# Side-chain replacements in a minibinder against a DUF2934 domain-containing protein

The target is a DUF2934 domain-containing protein from an unclassified Mesorhizobium.

Target sequence: MSGSSRKYMSTDELERDAEFHRRAEAFAKEMVAKIWSRSGYESPKWIGKQNAARERARASEAEIASRADDCPRDQRWSFNNRAPRRQVAA

Starting binder sequence: QLLSEDEIIDIAFDLFFKYPYSELRRAFRKILSSVEDYSDDAKNTAEDVFNRIWSNADDDDDD

Predicted starting complex, target first:
Amino acid sequence: MSGSSRKYMSTDELERDAEFHRRAEAFAKEMVAKIWSRSGYESPKWIGKQNAARERARASEAEIASRADDCPRDQRWSFNNRAPRRQVAA
Amino acid sequence: QLLSEDEIIDIAFDLFFKYPYSELRRAFRKILSSVEDYSDDAKNTAEDVFNRIWSNADDDDDD
């Protein structure tokens, strides 16, 4: 998915997407190692897949991080400062 | 058309980049069911690849 789609995803969806792509990165890394161990060949195809998965995970992680910067994850203060507003706009 | 185990792994892995995470399980199952020439060994290999990566996103458990 393109980077513009990520801004419509919830933070929970982004976390799941990032974790999925990190697992895909690890799988591709294992494939590079397996092919190397069997034949001494360093597969550019699987290195490319490893890099593509890493980039997608990083994009989702960056979107999550950008939201934390707007609303720093100050666990000590985040809920106290963000208590529901008492005034109601009718 | 018969595919080698390595080709099936490659194709299954490439699907992970074509679809959003939420659609991958359905897309993977649809593609596997549509390929008439897959041997049982090829289908088992493709499922192993999918399950190895998908396990943290087991939607059966999270519902």

All structures and outcomes here are computed predictions, and none has been confirmed by experiment.

## Round 1: p.Asp10Ser, p.Phe17His, p.Tyr21Phe

Relative to the starting binder, these replacements make the predicted interaction weaker. The variant cannot be placed reliably, so its contacts are unknown. Originally, helix 1 of the binder uses Asp10 for salt bridges to target Lys45 and Lys49, and Phe17 to contact target His21, Ala52, Ala53 and Arg56. Tyr21, in helix 2, meets target Arg16 and Phe20. Losing the charge at position 10 is one plausible cost. The starting binder remains the parent sequence.

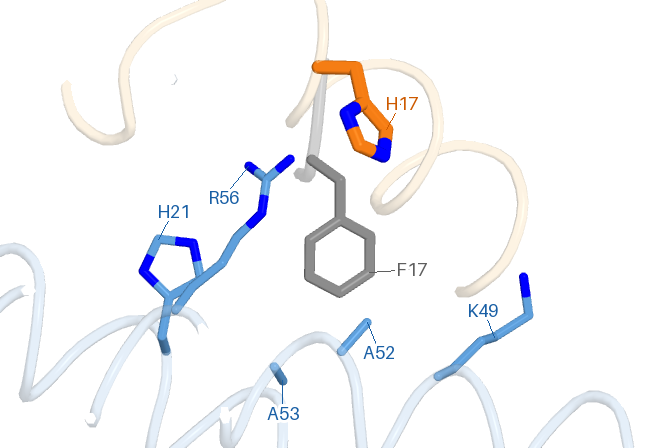
The p.Phe17His variant is overlaid on the earlier pose near target His21, Ala53 and Arg56, with the old side chain gray, the new one orange and target residues blue. Throughout, dashed lines are the polar contacts of just the one model drawn; the text goes by what most predictions agree on, which may be fewer bonds.

## Round 2: p.Phe13Trp, p.Phe17Gln, p.Asp62Tyr

Per the model, this set probably lowers affinity, and it is dropped. Binder Phe13 sits among target Ala24, Phe27, Ala28, Trp46 and Lys49, where tryptophan may be too bulky. Glutamine removes the ring at position 17, while loop residue Asp62 has no steady contact to lose. The variant's position is too uncertain to test these explanations.

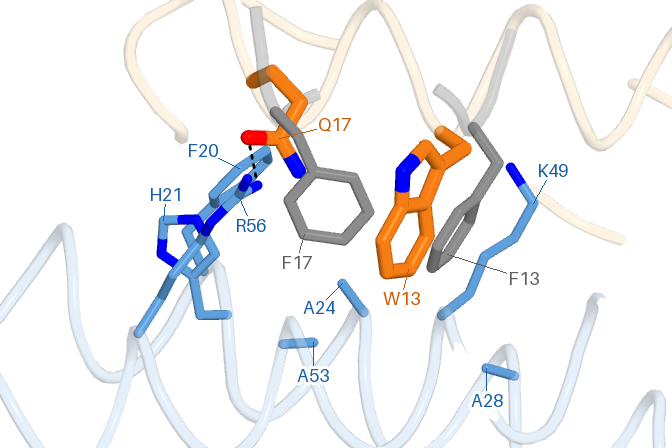
Replacements p.Phe13Trp and p.Phe17Gln appear with target Phe20, His21, Ala24 and Lys49.

## Round 3: p.Phe16Trp, p.Phe17Gln, p.Val49Trp

With these replacements present, the binder's hold is expected to loosen, so the parent sequence stays. Binder Phe16 (helix 1) rests against target Phe20, and binder Val49 (helix 3) against target Phe27. No dependable binding mode emerges. The tryptophans may crowd those target rings, though the glutamine shared with round 2 could also be responsible.

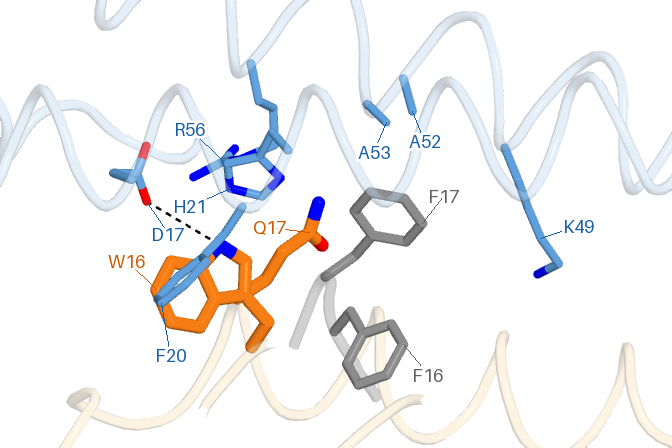
Replacements p.Phe17Gln and p.Phe16Trp appear with target Phe20, His21 and Arg56.

## Round 4: p.Phe16Leu, p.Asp58Tyr

Compared with the parent sequence, this pair makes the predicted interaction stronger, and both are carried forward. Binder Leu16 keeps the contact with target Phe20 using a smaller nonpolar side chain. In the binder's terminal loop, Tyr58 reaches target Arg16, where aspartate had no stable partner. Either could explain the gain, which comes even though binder Phe17 leaves target Ala52 and binder Pro20 leaves target Met1.

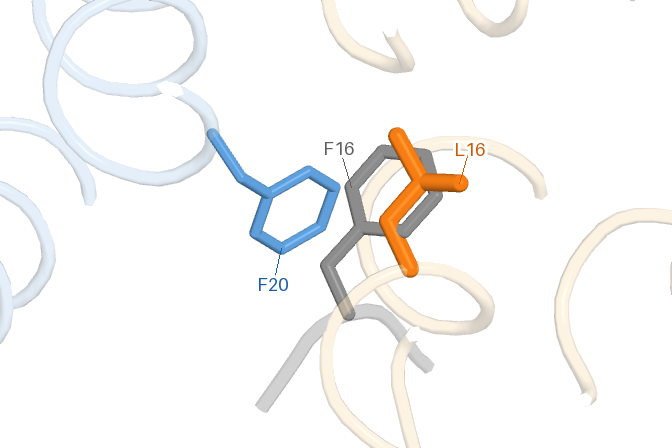
Replacement p.Phe16Leu is shown beside target Phe20.

## Round 5: p.Phe13Val, p.Ile53Tyr, p.Ala57Trp

The model indicates that this set probably lowers affinity sharply, and it is discarded. In the parent sequence, Phe13 and Ile53 (helix 3) both contact target Ala24 and Phe27, Ile53 also meets target Phe20 and Arg23, and loop residue Ala57 touches target Arg16. The variant has no clear placement. Valine may leave a cavity, while the larger rings may not fit.

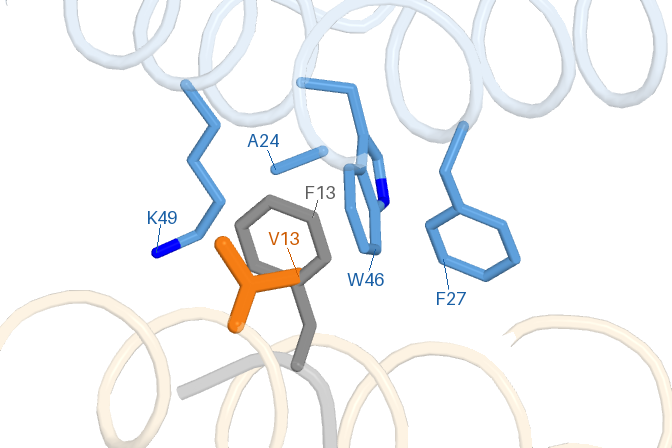
Replacement p.Phe13Val appears with target Ala24, Phe27, Trp46 and Lys49.

## Round 6: p.Glu5Tyr, p.Phe17Tyr, p.Ile53Val

Given these replacements, the predicted hold loosens greatly, and none is kept. Binder Glu5 makes no lasting contact, so suspicion falls on the others. Tyrosine adds a hydroxyl to the ring facing target His21, Ala53 and Arg56, and valine shortens a central packing residue. The complex is too uncertain to separate these effects.

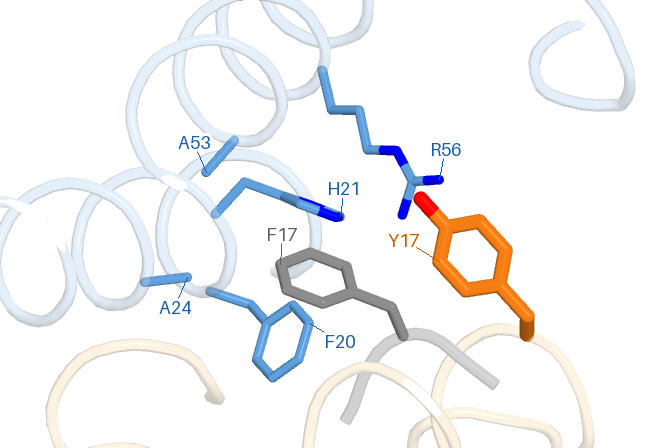
The p.Phe17Tyr variant is overlaid on the earlier pose near target His21, Ala53 and Arg56.

## Round 7: p.Glu5Asp, p.Leu16Phe

Relative to the parent sequence, this pair weakens the predicted interaction and is set aside. The model cannot settle on a binding mode. Because binder position 5 keeps its charge and has no steady partner in the parent sequence, the result suggests, without proving, that leucine suits target Phe20 better than the restored phenylalanine.

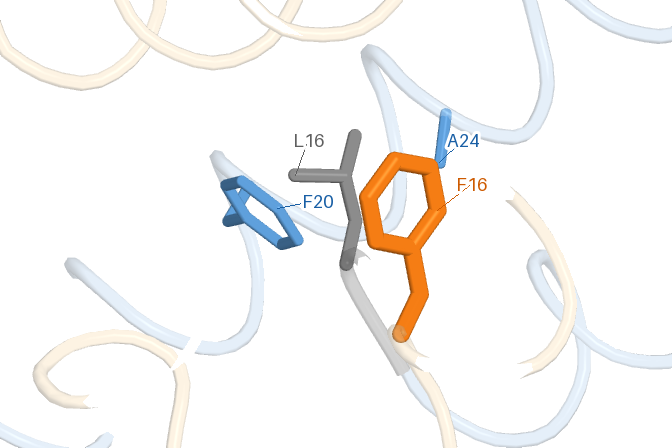
Replacement p.Leu16Phe appears with target Phe20 and Ala24.

## Round 8: p.Asp10Glu, p.Phe13Tyr, p.Asp48Tyr

Per the model, this set probably boosts affinity, and it joins the parent sequence. The longer binder Glu10 retains salt bridges to target Lys45 and Lys49 and packs against target Trp46 and Lys49. Binder Tyr13 preserves the ring's contacts, reaches target Ala28 and hydrogen-bonds to the backbone of target Ala24. In helix 3, Tyr48 meets target Phe27, which the aspartate did not engage. Each adds something plausible, but none is tested alone.

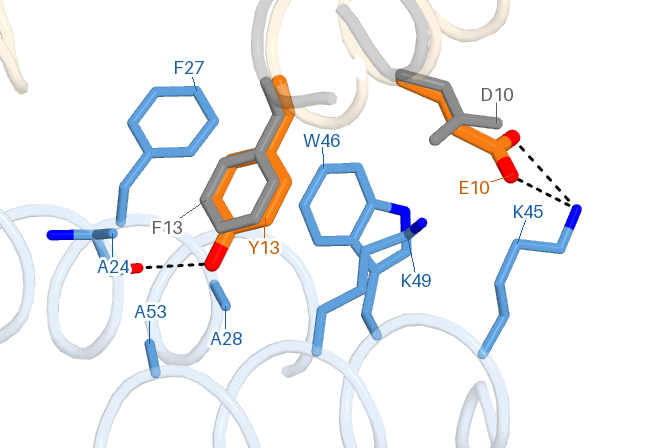
Replacements p.Phe13Tyr and p.Asp10Glu appear with target Ala24, Phe27, Lys45, Trp46 and Lys49.

## Round 9: p.Lys18Ser, p.Tyr21Pro, p.Ser55Gly

With these replacements, the binder's hold is expected to stay about the same, and the parent sequence stands. Binder positions 18 and 55 lack steady contacts before and after. Position 21 trades target Phe20 for target Met1, and binder Phe17 loses target Arg56, apparently at little net cost.

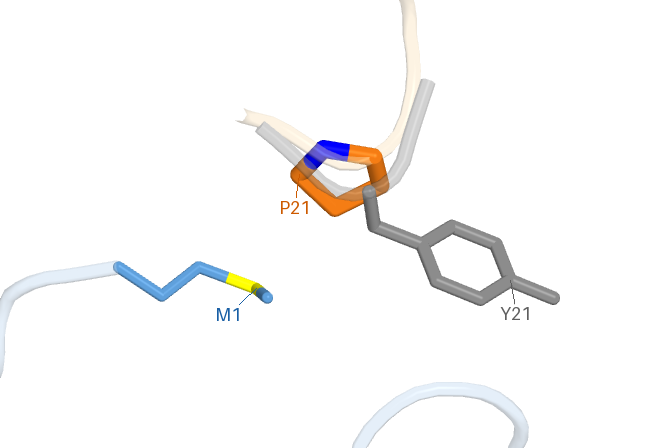
For p.Tyr21Pro, the old binder is overlaid on the new pose near target Met1.

## Round 10: p.Tyr13Asp, p.Phe17Met, p.Asp60Ala

Against the parent sequence, this set makes the predicted interaction far weaker and is dropped. No reliable complex is obtained. Aspartate removes the ring of binder Tyr13 and puts a charge into a largely nonpolar site, a likely penalty. Methionine replaces the ring contacting target His21, Ala24 and Arg56, while binder loop residue Asp60 has no regular partner.

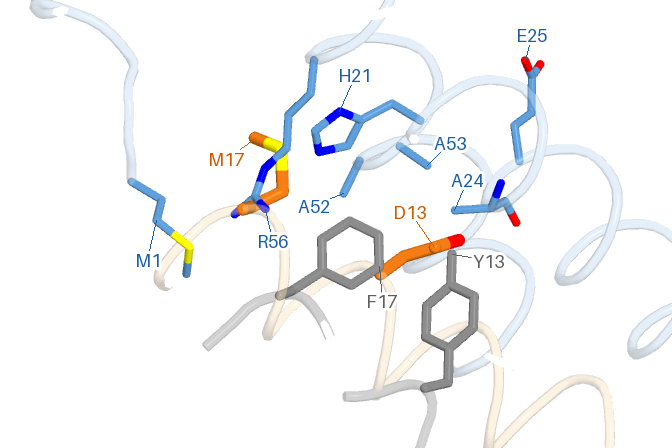
The variant with p.Tyr13Asp and p.Phe17Met is overlaid on the earlier pose near target His21, Ala24 and Arg56.

## Round 11: p.Leu15Lys, p.Phe17Met, p.Ser55Gly

According to the model, this set probably raises affinity, and all three are retained. Flexible, nonpolar binder Met17 gives up target His21, keeps target Ala24, gains target Phe20 and forms a backbone hydrogen bond with target Arg56. Binder position 15 stays out of contact, and Gly55 only grazes target Arg23. Methionine's compatibility here points to Asp13 as the main problem in round 10.

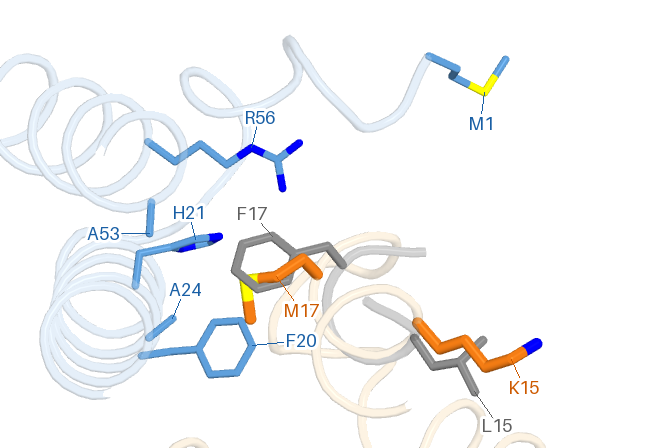
Replacements p.Phe17Met and p.Leu15Lys appear with target Phe20, His21, Ala24 and Arg56.

## Round 12: p.Tyr38Gln, p.Asp40Arg, p.Tyr58Ala

When these replacements are present, the predicted hold loosens, so they are not kept. None of these binder positions, in helix 2 and the loops, contacts the target steadily before or after; even Tyr58 no longer meets target Arg16 in the parent sequence. The contacts do not explain the decline.

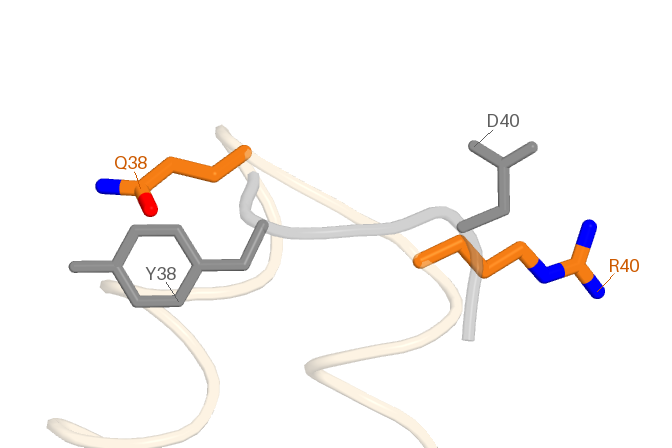
For p.Tyr38Gln and p.Asp40Arg, the old binder is overlaid on the new pose, with no target residue close enough to draw.

## Round 13: p.Tyr21Pro, p.Tyr38Gln

Relative to the parent sequence, this pair makes the predicted interaction weaker and is discarded. Binder Tyr21 lies against target Arg16 and Phe20, whereas proline merely brushes target Asp17. Binder Glu10 gains packing with target Lys45. Lost ring contacts may matter, but proline was tolerated in round 9. Binder Gln38, though out of contact, is shared with round 12 and might act through the fold.

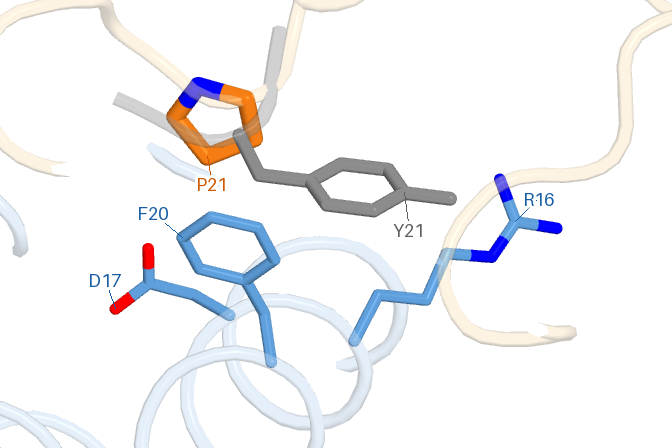
Replacement p.Tyr21Pro appears with target Arg16, Asp17 and Phe20.

## Round 14: p.Asp6Lys, p.Tyr21Trp, p.Gly55Arg

Per the model, this set probably reduces affinity, leaving the parent sequence unchanged. Reversing the charge at binder position 6, in helix 1, removes a salt bridge to target Arg38. Binder Trp21 keeps target Arg16 but loses target Phe20, and neither binder Arg55 nor Ile53 now touches target Arg23. Added positive charge may be poorly suited to these basic neighbors.

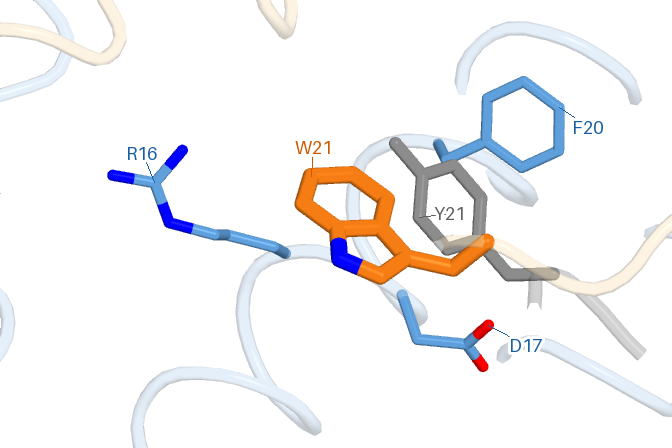
Replacement p.Tyr21Trp appears with target Arg16, Asp17 and Phe20.

## Round 15: p.Ile8Val, p.Ala27Val, p.Ala57Lys

With this set in place, the binder's hold is expected to tighten, and the variant becomes the parent sequence. These positions, in helix 1, helix 2 and the terminal loop, have no steady target contact before or after. Binder Asp6 gains a salt bridge to target Lys34, hinting at an indirect effect, but the cause is unclear.

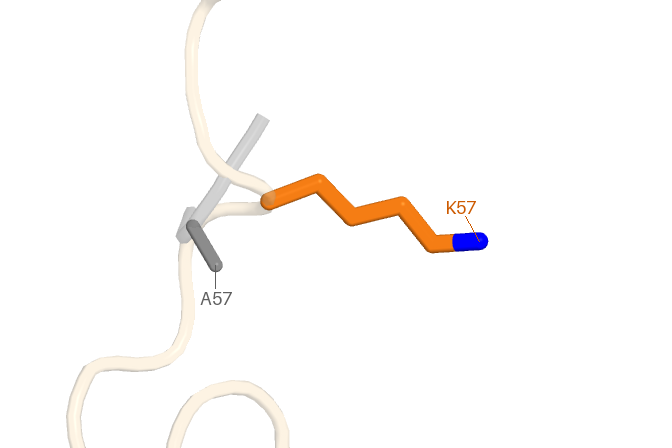
Replacement p.Ala57Lys is shown with no target residue close enough to draw.

## Round 16: p.Tyr21Pro, p.Arg52Glu, p.Asp62Ala

Compared with the parent sequence, this set leaves the predicted interaction about as strong and is not adopted. Binder Pro21 keeps target Asp17 and Phe20 but loses target Arg16. In helix 3, Glu52 still packs against target Phe27 but forfeits the salt bridge to target Glu30. Binder position 62 stays out of contact. Neither lost interaction appears essential here.

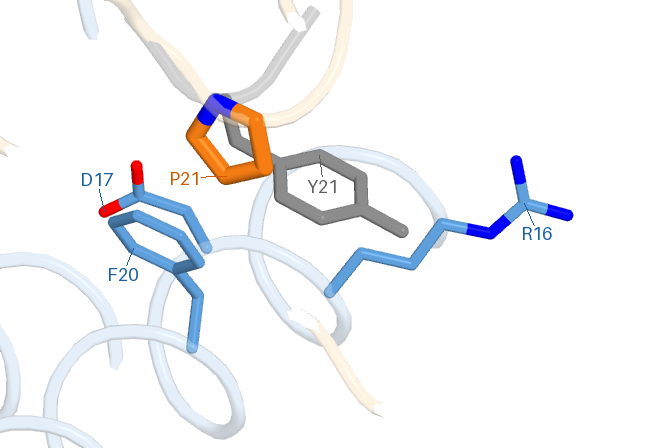
Replacement p.Tyr21Pro is shown near target Arg16, Asp17 and Phe20.

## Round 17: p.Asp14Leu, p.Leu24Tyr

The model indicates that this pair probably lowers affinity greatly, and it is dropped. In helix 1, binder Leu14 touches target Lys49 but cannot form the aspartate's salt bridge. In helix 2, Tyr24 loses the leucine's contact with target Phe20. Binder Leu16 also leaves target Phe20, and Ile53 leaves target Arg23, suggesting that the larger ring disturbs neighboring packing. Both replacements may contribute.

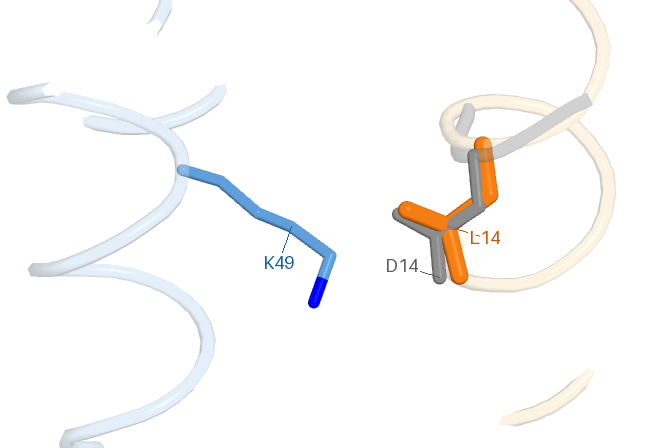
Replacement p.Asp14Leu is shown beside target Lys49.

## Final design and target preferences

The best design combines the replacements from rounds 4, 8, 11 and 15. It is predicted to bind far more strongly than the starting binder, through a confidently modelled interface.

Final binder sequence: QLLSEDEVIEIAYDKLMKYPYSELRRVFRKILSSVEDYSDDAKNTAEYVFNRIWGNKYDDDDD

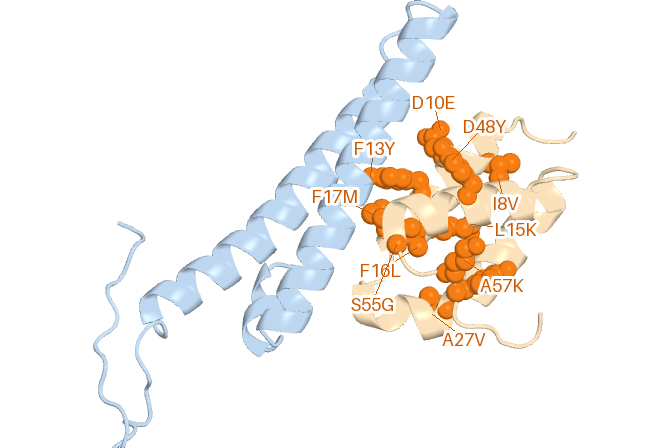
The final complex shows the target in pale blue, the binder in pale orange and side chains that differ from the start as orange spheres.

The predictions favor close packing around target Phe20, Ala24, Phe27 and Trp46. Binder Tyr13 supplies a ring and a hydrogen bond to the backbone of target Ala24, while binder Ile53 spans target Phe20 and Phe27. Medium-sized nonpolar side chains, binder Leu16, Met17 and Leu24, suit target Phe20. Binder Ile9, Tyr48 and Arg52 cover target Phe27.

The favored design also presents acidic residues along helix 1, with Asp6 facing target Lys34, and Glu10 and Asp14 facing target Lys49. Binder position 21 and the salt bridge from binder Arg52 to target Glu30 appear more forgiving.

Because replacements came in groups, the cautions are inferences. The predictions argue against removing those acidic charges, placing a small or charged residue at binder position 13, changing Ile53, or introducing bulky rings at positions 16 and 24.